Side-chain swaps in an antibody against a gene transfer agent protein

The antibody Fv covered a mostly helical surface of its target, a gene transfer agent protein. Two helical stretches and an adjoining loop offered a mixture of hydrophobic and charged side chains, with a strand nearby. Every structure and binding outcome described here came from computational prediction, and none was measured.

Target sequence: MANPYAGEVALTVDGQTYAMKLTLGVLAELEHELEAGSLVAVVERFEAGQYRTRDVLLLLKAGLRGGGWTGQIGDLAQADIEGGPIHAARAAATLLARAFALPETASGP

Starting antibody: VH: QVQLVQSGAEVKKPGASVKVSCKASGYTFDMLLINWMRQAPGQGLEWMGWIEPFFDSATYADKFQGRVTFTLDTSISTAYMELSRLRSDDTAVYYCARMGIIPSPNDPEKWGQGTLVTVSS VL: DVVMTQSPLSLPVTLGQPASISCRSSQSLLFEDGNSYLHWYLQKPGQSPQLLIYLASKRAWGVPDRFSGSGSGTDFTLKISRVEAEDVGVYYCMQSFHGRFTFGQGTKLEIK

Folding the sequences together gives this model.
């Protein structure tokens, strides 16, 4: 079960449920893969309601790896995600929001 | 600045098909839902389904499964709803609406003006 | 499918008085992001529906602050603090939490 206080978001992919989390190592990988600049640019697009397919898939891949999933972005594009595209997009936005929450201890995502 | 303009009213006979168009402007067909609703005279709103380009997929309400098809032509920013084997109780105003998957004040929801489809013998 | 139940279905109101409309969902509409995916619409006579409130409590662009929404999970309320003549029409709640969206039956607001 995902723990929202630990920044986790649950996602069921091909019948398996993962507690997604953006770890420091995964954030570094994600920043490199986001060719449009930085995670700040992705956050700004999500806040504006202008998120892109690639951003969503990269966020889900990163979160799933933080939760122990070992696939690639192409596997996600073909995967059976419970709740379909609506759930996938909302889960990605939630994961990003929880990773960028500003706790008083500066523990980050 | 987002606008949805639907095709004009249609009169059909039972057993025929109708195809309603919904031309959109001011956004891209990515991570957005084009929803279709209908409203019979004097009745409430009824959701028919949505189509989205992200997974290239559509979802239909059970009542319409097998009779309705949604398509997109992204080159002209137009969504289509085709309803087959029409019956007199399909007489209704049909609406398209662009709805954000995650509603945002910067990306307001928009509805088309409606298309009256009349089915009579 | 999720059943959305509105009450009352008919709401005669005196101009200037408050109005309140209830919407109940057969299933929770609360997602992990803290939002309830419940929206309110007004359909004025002869017009397309227009969004009033999204995510239970947020006013859409251009909606007067006399409209407010509240509730979470399964029970939701739309309130109009002082009804004006332009508020006449049919009010619908709609859920977009599950992949199959559903509307309430509608509440017809009339000036008595």
């Amino acid at each position: 079960m995902a723990n929202p206080y630990a920044g986790e978001v649950a996602l069921t992919v091909d019948g398996q449920t993962y507690a997604m989390k953006l770890t420091l190592g995964v954030l570094a990988e994600l920043e490199h893969e986001l060719e449009a600049g930085s995670l700040v640019a992705v956050v700004e697009r999500f806040e504006a309601g202008q998120y892109r397919t690639r951003d969503v898939l990269l966020l889900l891949k990163a979160g799933l790896r933080g939760g122990g999933w070992t696939g690639q972005i192409g596997d996600l594009a073909q995967a059976d995600i419970e709740g379909g595209p609506i759930h996938a997009a909302r889960a990605a936005a939630t994961l990003l929001a929880r990773a960028f929450a500003l706790p008083e201890t500066a523990s980050g995502p | 600045q987002v606008q949805l303009v639907q095709s004009g009213a249609e009169v059909k006979k039972p057993g025929a098909s109708v195809k309603v168009s919904c031309k959109a402007s001011g956004y891209t067909f990515d991570m957005l839902l084009i929803n279709w609703m209908r409203q019979a005279p004097g009745q409430g709103l009824e959701w028919m389904g949505w189509i989205e380009p992200f997974f290239d997929s559509a979802t239909y309400a059970d009542k319409f499964q097998g009779r309705v098809t949604f398509t997109l032509d992204t080159s002209i920013s137009t969504a289509y709803m085709e309803l087959s084997r029409l019956r007199s109780d399909d007489t209704a105003v049909y609406y398209c609406a662009r709805m954000g998957i995650i509603p945002s004040p910067n990306d307001p929801e928009k509805w088309g003006q409606g298309t009256l489809v009349t089915v009579s013998s | 499918d999720v059943v959305m139940t509105q009450s009352p279905l008919s709401l005669p109101v005196t101009l200037g008085q408050p109005a309140s409309i209830s919407c109940r969902s057969s299933q929770s509409l609360l997602f992990e992001d803290g939002n309830s995916y419940l929206h309110w619409y007004l359909q004025k006579p002869g017009q397309s529906p227009q969004l009033l409130i999204y995510l239970a409590s947020k006013r859409a662009w251009g909606v007067p602050d006399r409209f407010s929404g509240s509730g979470s999970g399964t029970d939701f309320t739309l309130k109009i603090s002082r009804v004006e003549a332009e508020d006449v029409g049919v009010y619908y709640c709609m859920q977009s939490f599950h992949g199959r969206f559903t509307f309430g039956q509608g509440t017809k607001l009339e000036i008595k």

Residues were numbered sequentially along each chain, not by an antibody scheme. Antibody residues carry a heavy-chain or light-chain label, and the rest belong to the target. Each step altered the incumbent, the best design up to that point.

Step 1 swapped heavy-chain Ile101 to Leu and ranked far worse. In CDR-H3, the isoleucine had rested against Ile86 and Ala89 while its backbone hydrogen-bonded to Arg90. With leucine, the model could not place the antibody reliably. The two side chains are equal in size, so the position of the branch probably mattered.

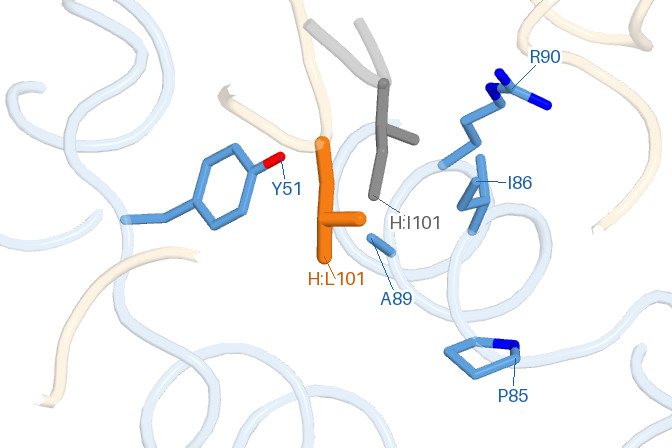
Heavy-chain Ile101 (gray) to Leu (orange), with target residues including Ile86, Ala89 and Arg90 in blue. Each close-up shows one of several predicted models, with close polar atoms joined by dashes; some don't hold up in repeat predictions, and the text doesn't count them.

Step 2 combined heavy-chain Glu52 to Asp with heavy-chain Asp107 to Glu, and was predicted to destabilize the complex severely. The original glutamate, in CDR-H2, had leaned on Pro85, and the CDR-H3 aspartate had grazed Ala48 and Gly49. No dependable arrangement emerged for the variant. Both swaps conserved charge, which suggested that side-chain length mattered at one site or both.

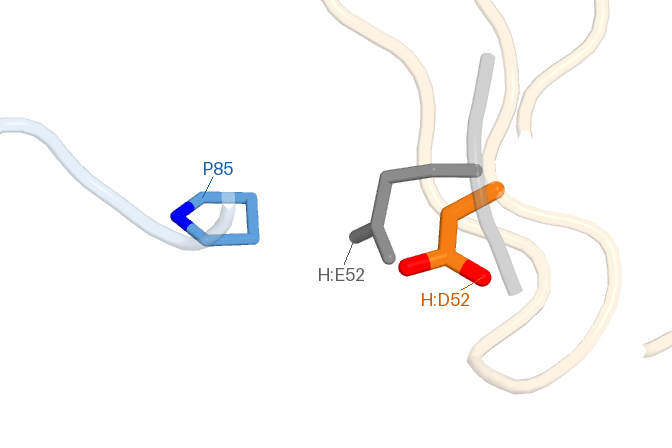
Heavy-chain Glu52 to Asp beside Pro85, with the variant laid onto the earlier pose.

In step 3, heavy-chain Ser57 to Ala and heavy-chain Ile101 to Pro made binding far less likely, by the model. The CDR-H2 serine had only brushed Pro85, whereas the isoleucine had engaged Ile86, Ala89 and Arg90. Proline restricts the backbone and may have distorted CDR-H3, but the variant's placement was uncertain and neither swap was tested alone.

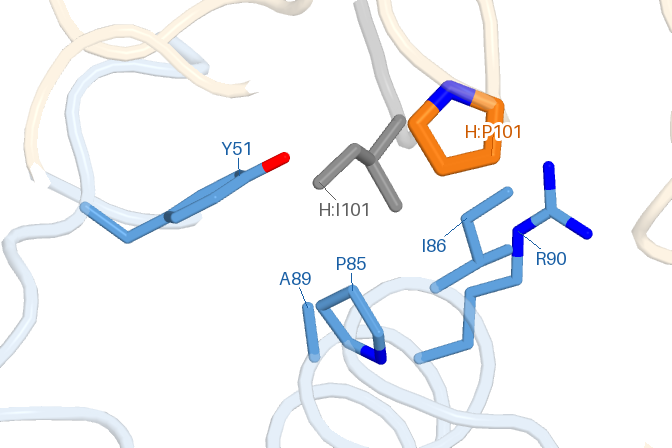
Heavy-chain Ile101 to Pro near Ile86, Ala89 and Arg90, with the variant laid onto the earlier pose.

Step 4, heavy-chain Ser104 to Asp, was predicted to diminish binding. This CDR-H3 serine had skimmed Glu47, Ala48 and Gly49. A new negative charge near Glu47 may have been repelled, although there was no trustworthy structure to confirm it. The starting design remained the incumbent.

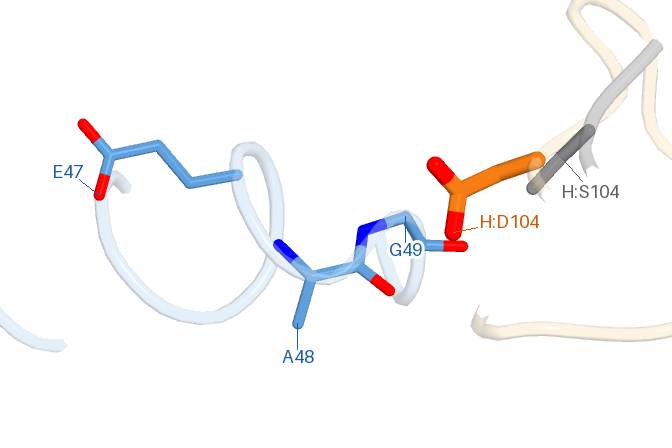
Heavy-chain Ser104 to Asp, with Glu47, Ala48 and Gly49.

Step 5 paired heavy-chain Met31 to Asn with light-chain Gly99 to Asp, and ranked better. In CDR-H1, methionine had lain against Tyr51, Thr53 and Val56. Asparagine instead met Gln50 and Tyr51 and hydrogen-bonded to the Gln50 backbone, a natural role for a small amide beside a loop. The CDR-L3 glycine had just reached Ile86, and its replacement lightly skirted Gly83 through Ile86.

Elsewhere, heavy-chain Ile101 gained packing against Arg90, while heavy-chain Asp30 lost its hydrogen bonds to Thr53 and heavy-chain Leu33 lost its packing with Ile86. The credit could not be divided between the swaps, and both entered the incumbent.

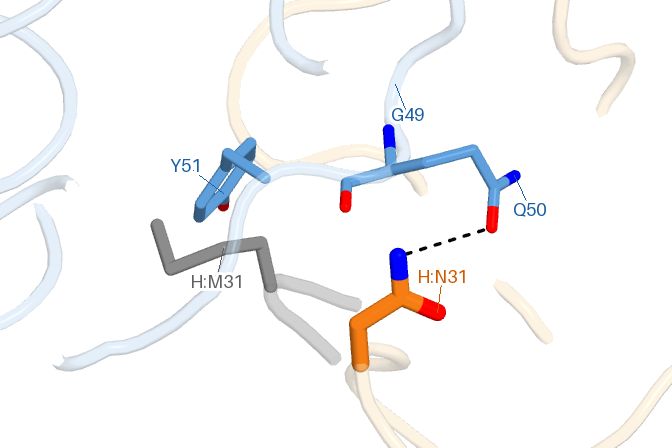
Heavy-chain Met31 to Asn near Gly49, Gln50 and Tyr51, with the old antibody laid onto the new pose.

Light-chain Glu32 to Gln, in step 6, was predicted to boost binding. This CDR-L1 position kept its backbone hydrogen bond to Arg98, and glutamine also settled against Val9 and Ala10, hydrogen-bonding to the Ala10 backbone. An amide can donate a hydrogen bond where a carboxylate cannot, which plausibly suited the strand. Light-chain Phe97 also gained packing and a backbone hydrogen bond with His87. The swap was carried forward.

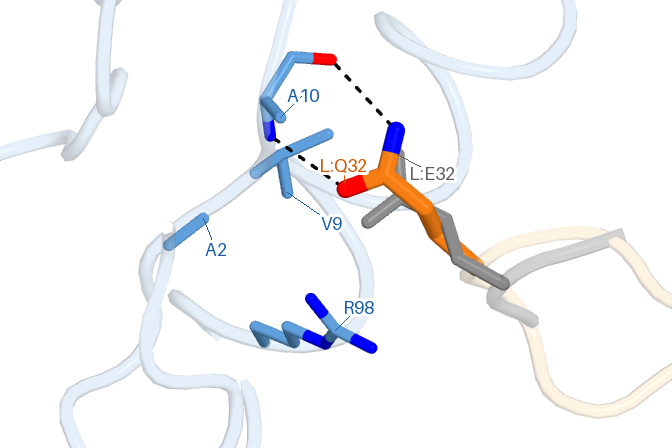
Light-chain Glu32 to Gln, with Val9, Ala10 and Arg98.

Step 7 made two swaps, heavy-chain Ser57 to Arg and light-chain Gln32 to Leu, and ranked worse. Arginine found no lasting partner where serine had brushed Pro85. Leucine retained the backbone bond to Arg98 but gave up Val9 and Ala10. Losing the amide was a reasonable explanation, though the arginine could have contributed. Neither swap was kept.

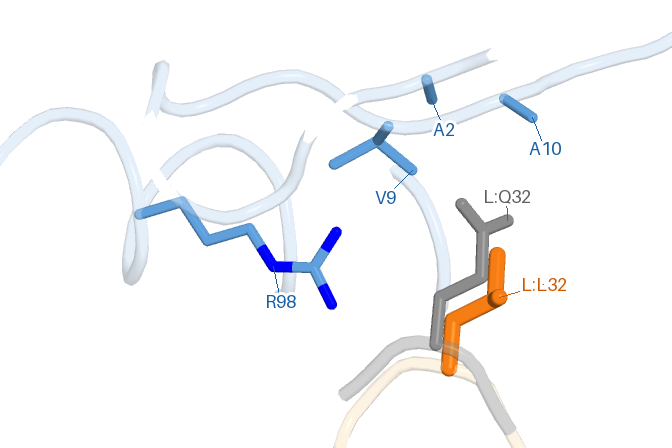
Light-chain Gln32 to Leu, with Val9, Ala10 and Arg98.

With light-chain Phe31 to Ile in step 8, the model judged the antibody far less likely to bind. The CDR-L1 ring had spanned His87, Arg90 and Ala91, whereas isoleucine reached only Arg90. Light-chain Phe97 also lost its hold on His87. A broad, flat side chain seemed to cover this helix better than a compact, branched one, and phenylalanine stayed.

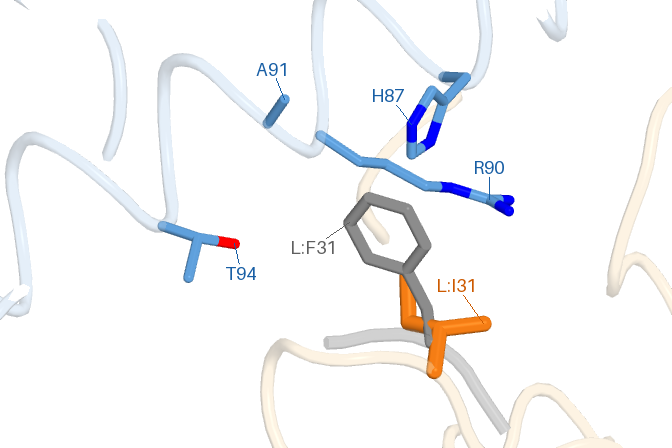
Light-chain Phe31 to Ile, with His87, Arg90, Ala91 and Thr94.

Step 9 returned heavy-chain Asn31 to Met and swapped light-chain Asp33 to Gly, a pair predicted to diminish binding sharply. Methionine lay along Tyr51, Arg52 and Thr53 but lacked the hydrogen bond that asparagine by then made to the Tyr51 backbone. In CDR-L1, glycine gave up the aspartate's contact with Thr94 and scarcely reached Arg98. Heavy-chain Ile101 also lost its backbone bond to Arg90. These losses apparently outweighed contacts gained elsewhere, though either swap could have been responsible.

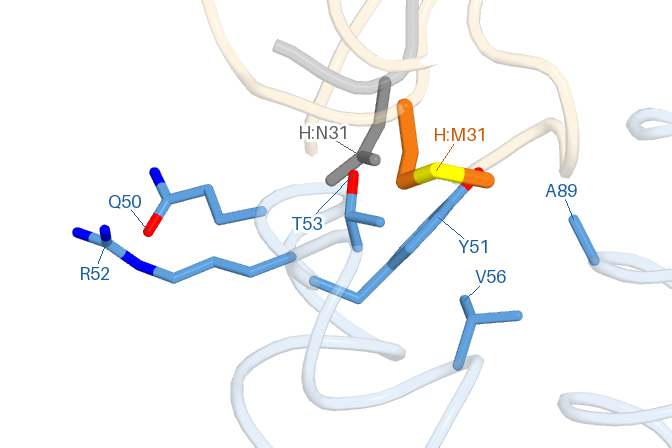
Heavy-chain Asn31 to Met near Tyr51, Arg52 and Thr53.

Step 10 tried heavy-chain Asn31 to Gln with light-chain Asp33 to Tyr, and ranked far worse. The model found no convincing way to seat this variant. The longer amide might have fitted poorly against the Tyr51 backbone, or the bulky ring might have crowded Thr94, but both ideas remained conjecture. The incumbent held.

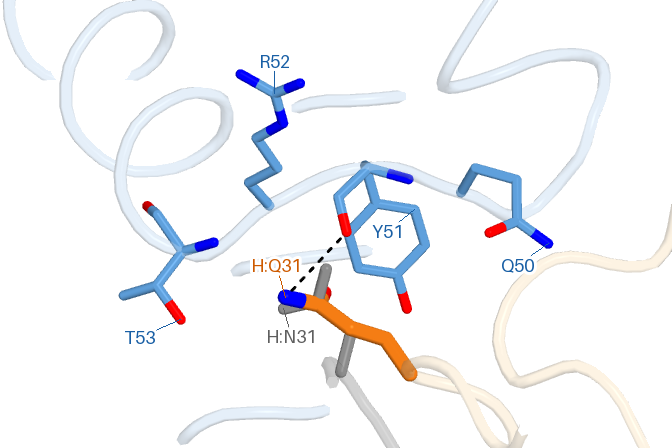
Heavy-chain Asn31 to Gln, with Gln50, Tyr51, Arg52 and Thr53.

In step 11, heavy-chain Ser104 to Thr left predicted binding about the same. Serine had grazed Glu47, and threonine made similarly faint contact from Phe46 through Gly49. This edge of the interface appeared to tolerate another small, neutral side chain. The swap was not adopted.

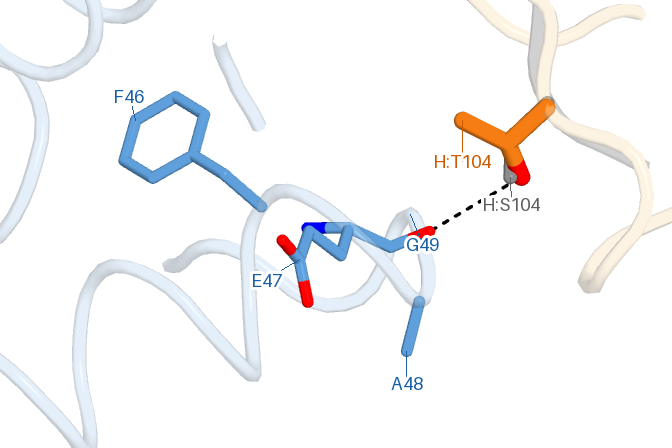
Heavy-chain Ser104 to Thr, with Phe46, Glu47, Ala48 and Gly49.

Step 12, heavy-chain Asp107 to Tyr, was predicted to destabilize the complex greatly. The aspartate had sat at the fringe of Ala48 and Gly49. With tyrosine the antibody shifted, leaving the ring in glancing contact with Pro109. Although some new contacts formed, heavy-chain Ile101 lost its packing with Ile86 and Ala89 and its bond to Arg90. The aspartate, which was retained, may therefore have helped position CDR-H3 while touching little itself.

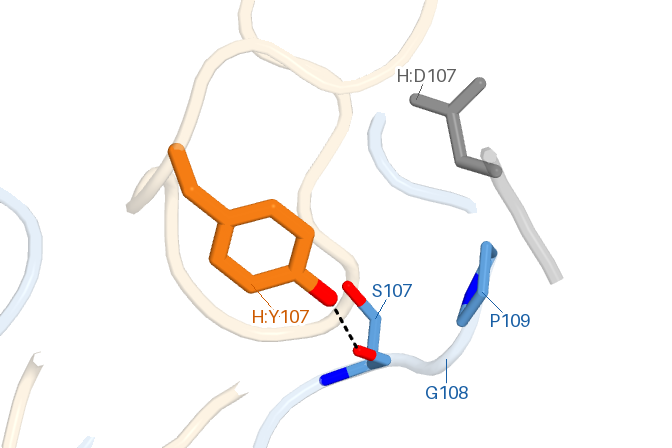
Heavy-chain Asp107 to Tyr near target Ser107, Gly108 and Pro109, with the old antibody laid onto the new pose.

Step 13 swapped heavy-chain Gly100 to Pro and ranked better, becoming the incumbent. Neither residue made a persistent contact with the target, so contacts did not explain the gain. One possibility was that proline stiffened CDR-H3 in a useful shape just ahead of heavy-chain Ile101.

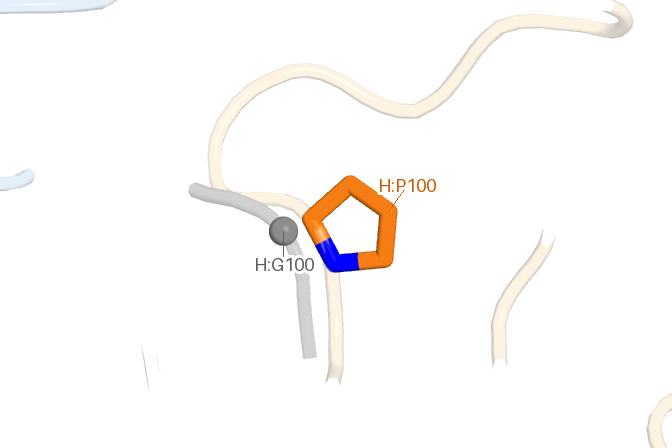
Heavy-chain Gly100 to Pro, with no target residue close enough to be drawn.

Light-chain Phe97 to Ser, in step 14, made little difference to the ranking. In this incumbent the CDR-L3 phenylalanine had only marginal contact with Arg90, as did the serine that replaced it. The ring appeared dispensable here, but the incumbent was left unchanged.

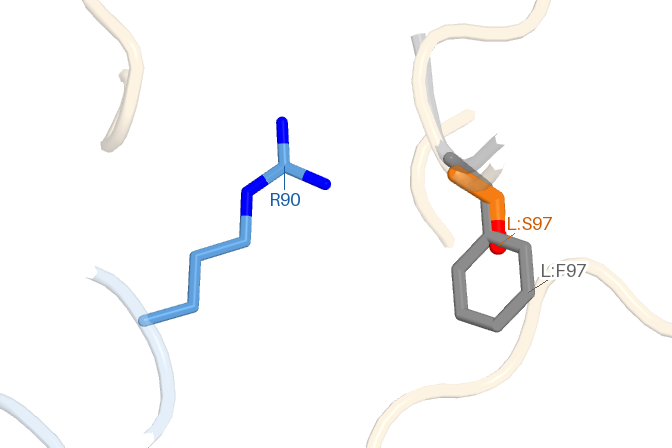
Light-chain Phe97 to Ser beside Arg90.

The best design overall came from step 13 and carried heavy-chain Met31 to Asn, heavy-chain Gly100 to Pro, light-chain Glu32 to Gln and light-chain Gly99 to Asp. It ranked far better than the start, and its interface was predicted with moderate confidence.

Final antibody: VH: QVQLVQSGAEVKKPGASVKVSCKASGYTFDNLLINWMRQAPGQGLEWMGWIEPFFDSATYADKFQGRVTFTLDTSISTAYMELSRLRSDDTAVYYCARMPIIPSPNDPEKWGQGTLVTVSS VL: DVVMTQSPLSLPVTLGQPASISCRSSQSLLFQDGNSYLHWYLQKPGQSPQLLIYLASKRAWGVPDRFSGSGSGTDFTLKISRVEAEDVGVYYCMQSFHDRFTFGQGTKLEIK

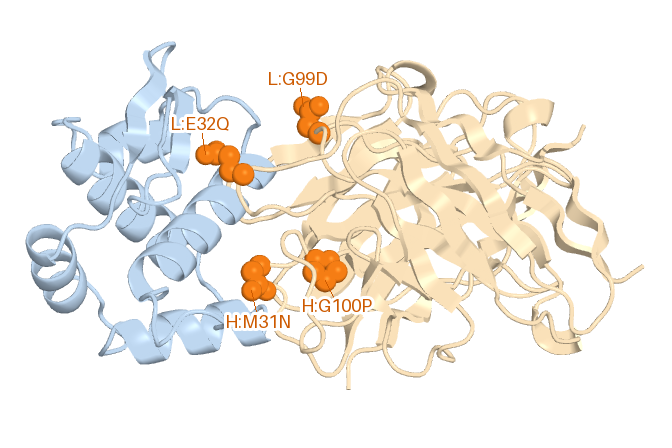
The whole final complex, with the target pale blue, the antibody pale orange and side chains that differ from the start as orange spheres.

Taken together, the predictions favored hydrophobic and aromatic cover over the target's helices. Heavy-chain Ile101 supplied a beta-branched side chain against Ile86, and light-chain Phe31 a flat ring across His87, Arg90 and Ala91. Several untested positions completed this cover: heavy-chain Trp50 and light-chain Phe101 at Ile86, heavy-chain Phe54 at Tyr51, Thr53 and Val56, and heavy-chain Phe55 at Leu57, Pro85 and Ala88. Arg90 was a hub, flanked by heavy-chain Ile102 and light-chain Tyr37 and hydrogen-bonded by light-chain Ser96 and the backbone of heavy-chain Ile101.

At the edges, the predictions favored amides able to reach the target's backbone: glutamine at light-chain 32 and, on evidence from paired swaps only, asparagine at heavy-chain 31. They also preferred proline at heavy-chain 100 and a small, neutral residue at heavy-chain 104. The clearest things to avoid were leucine at heavy-chain 101, aspartate at heavy-chain 104, tyrosine at heavy-chain 107 and isoleucine in place of the ring at light-chain 31.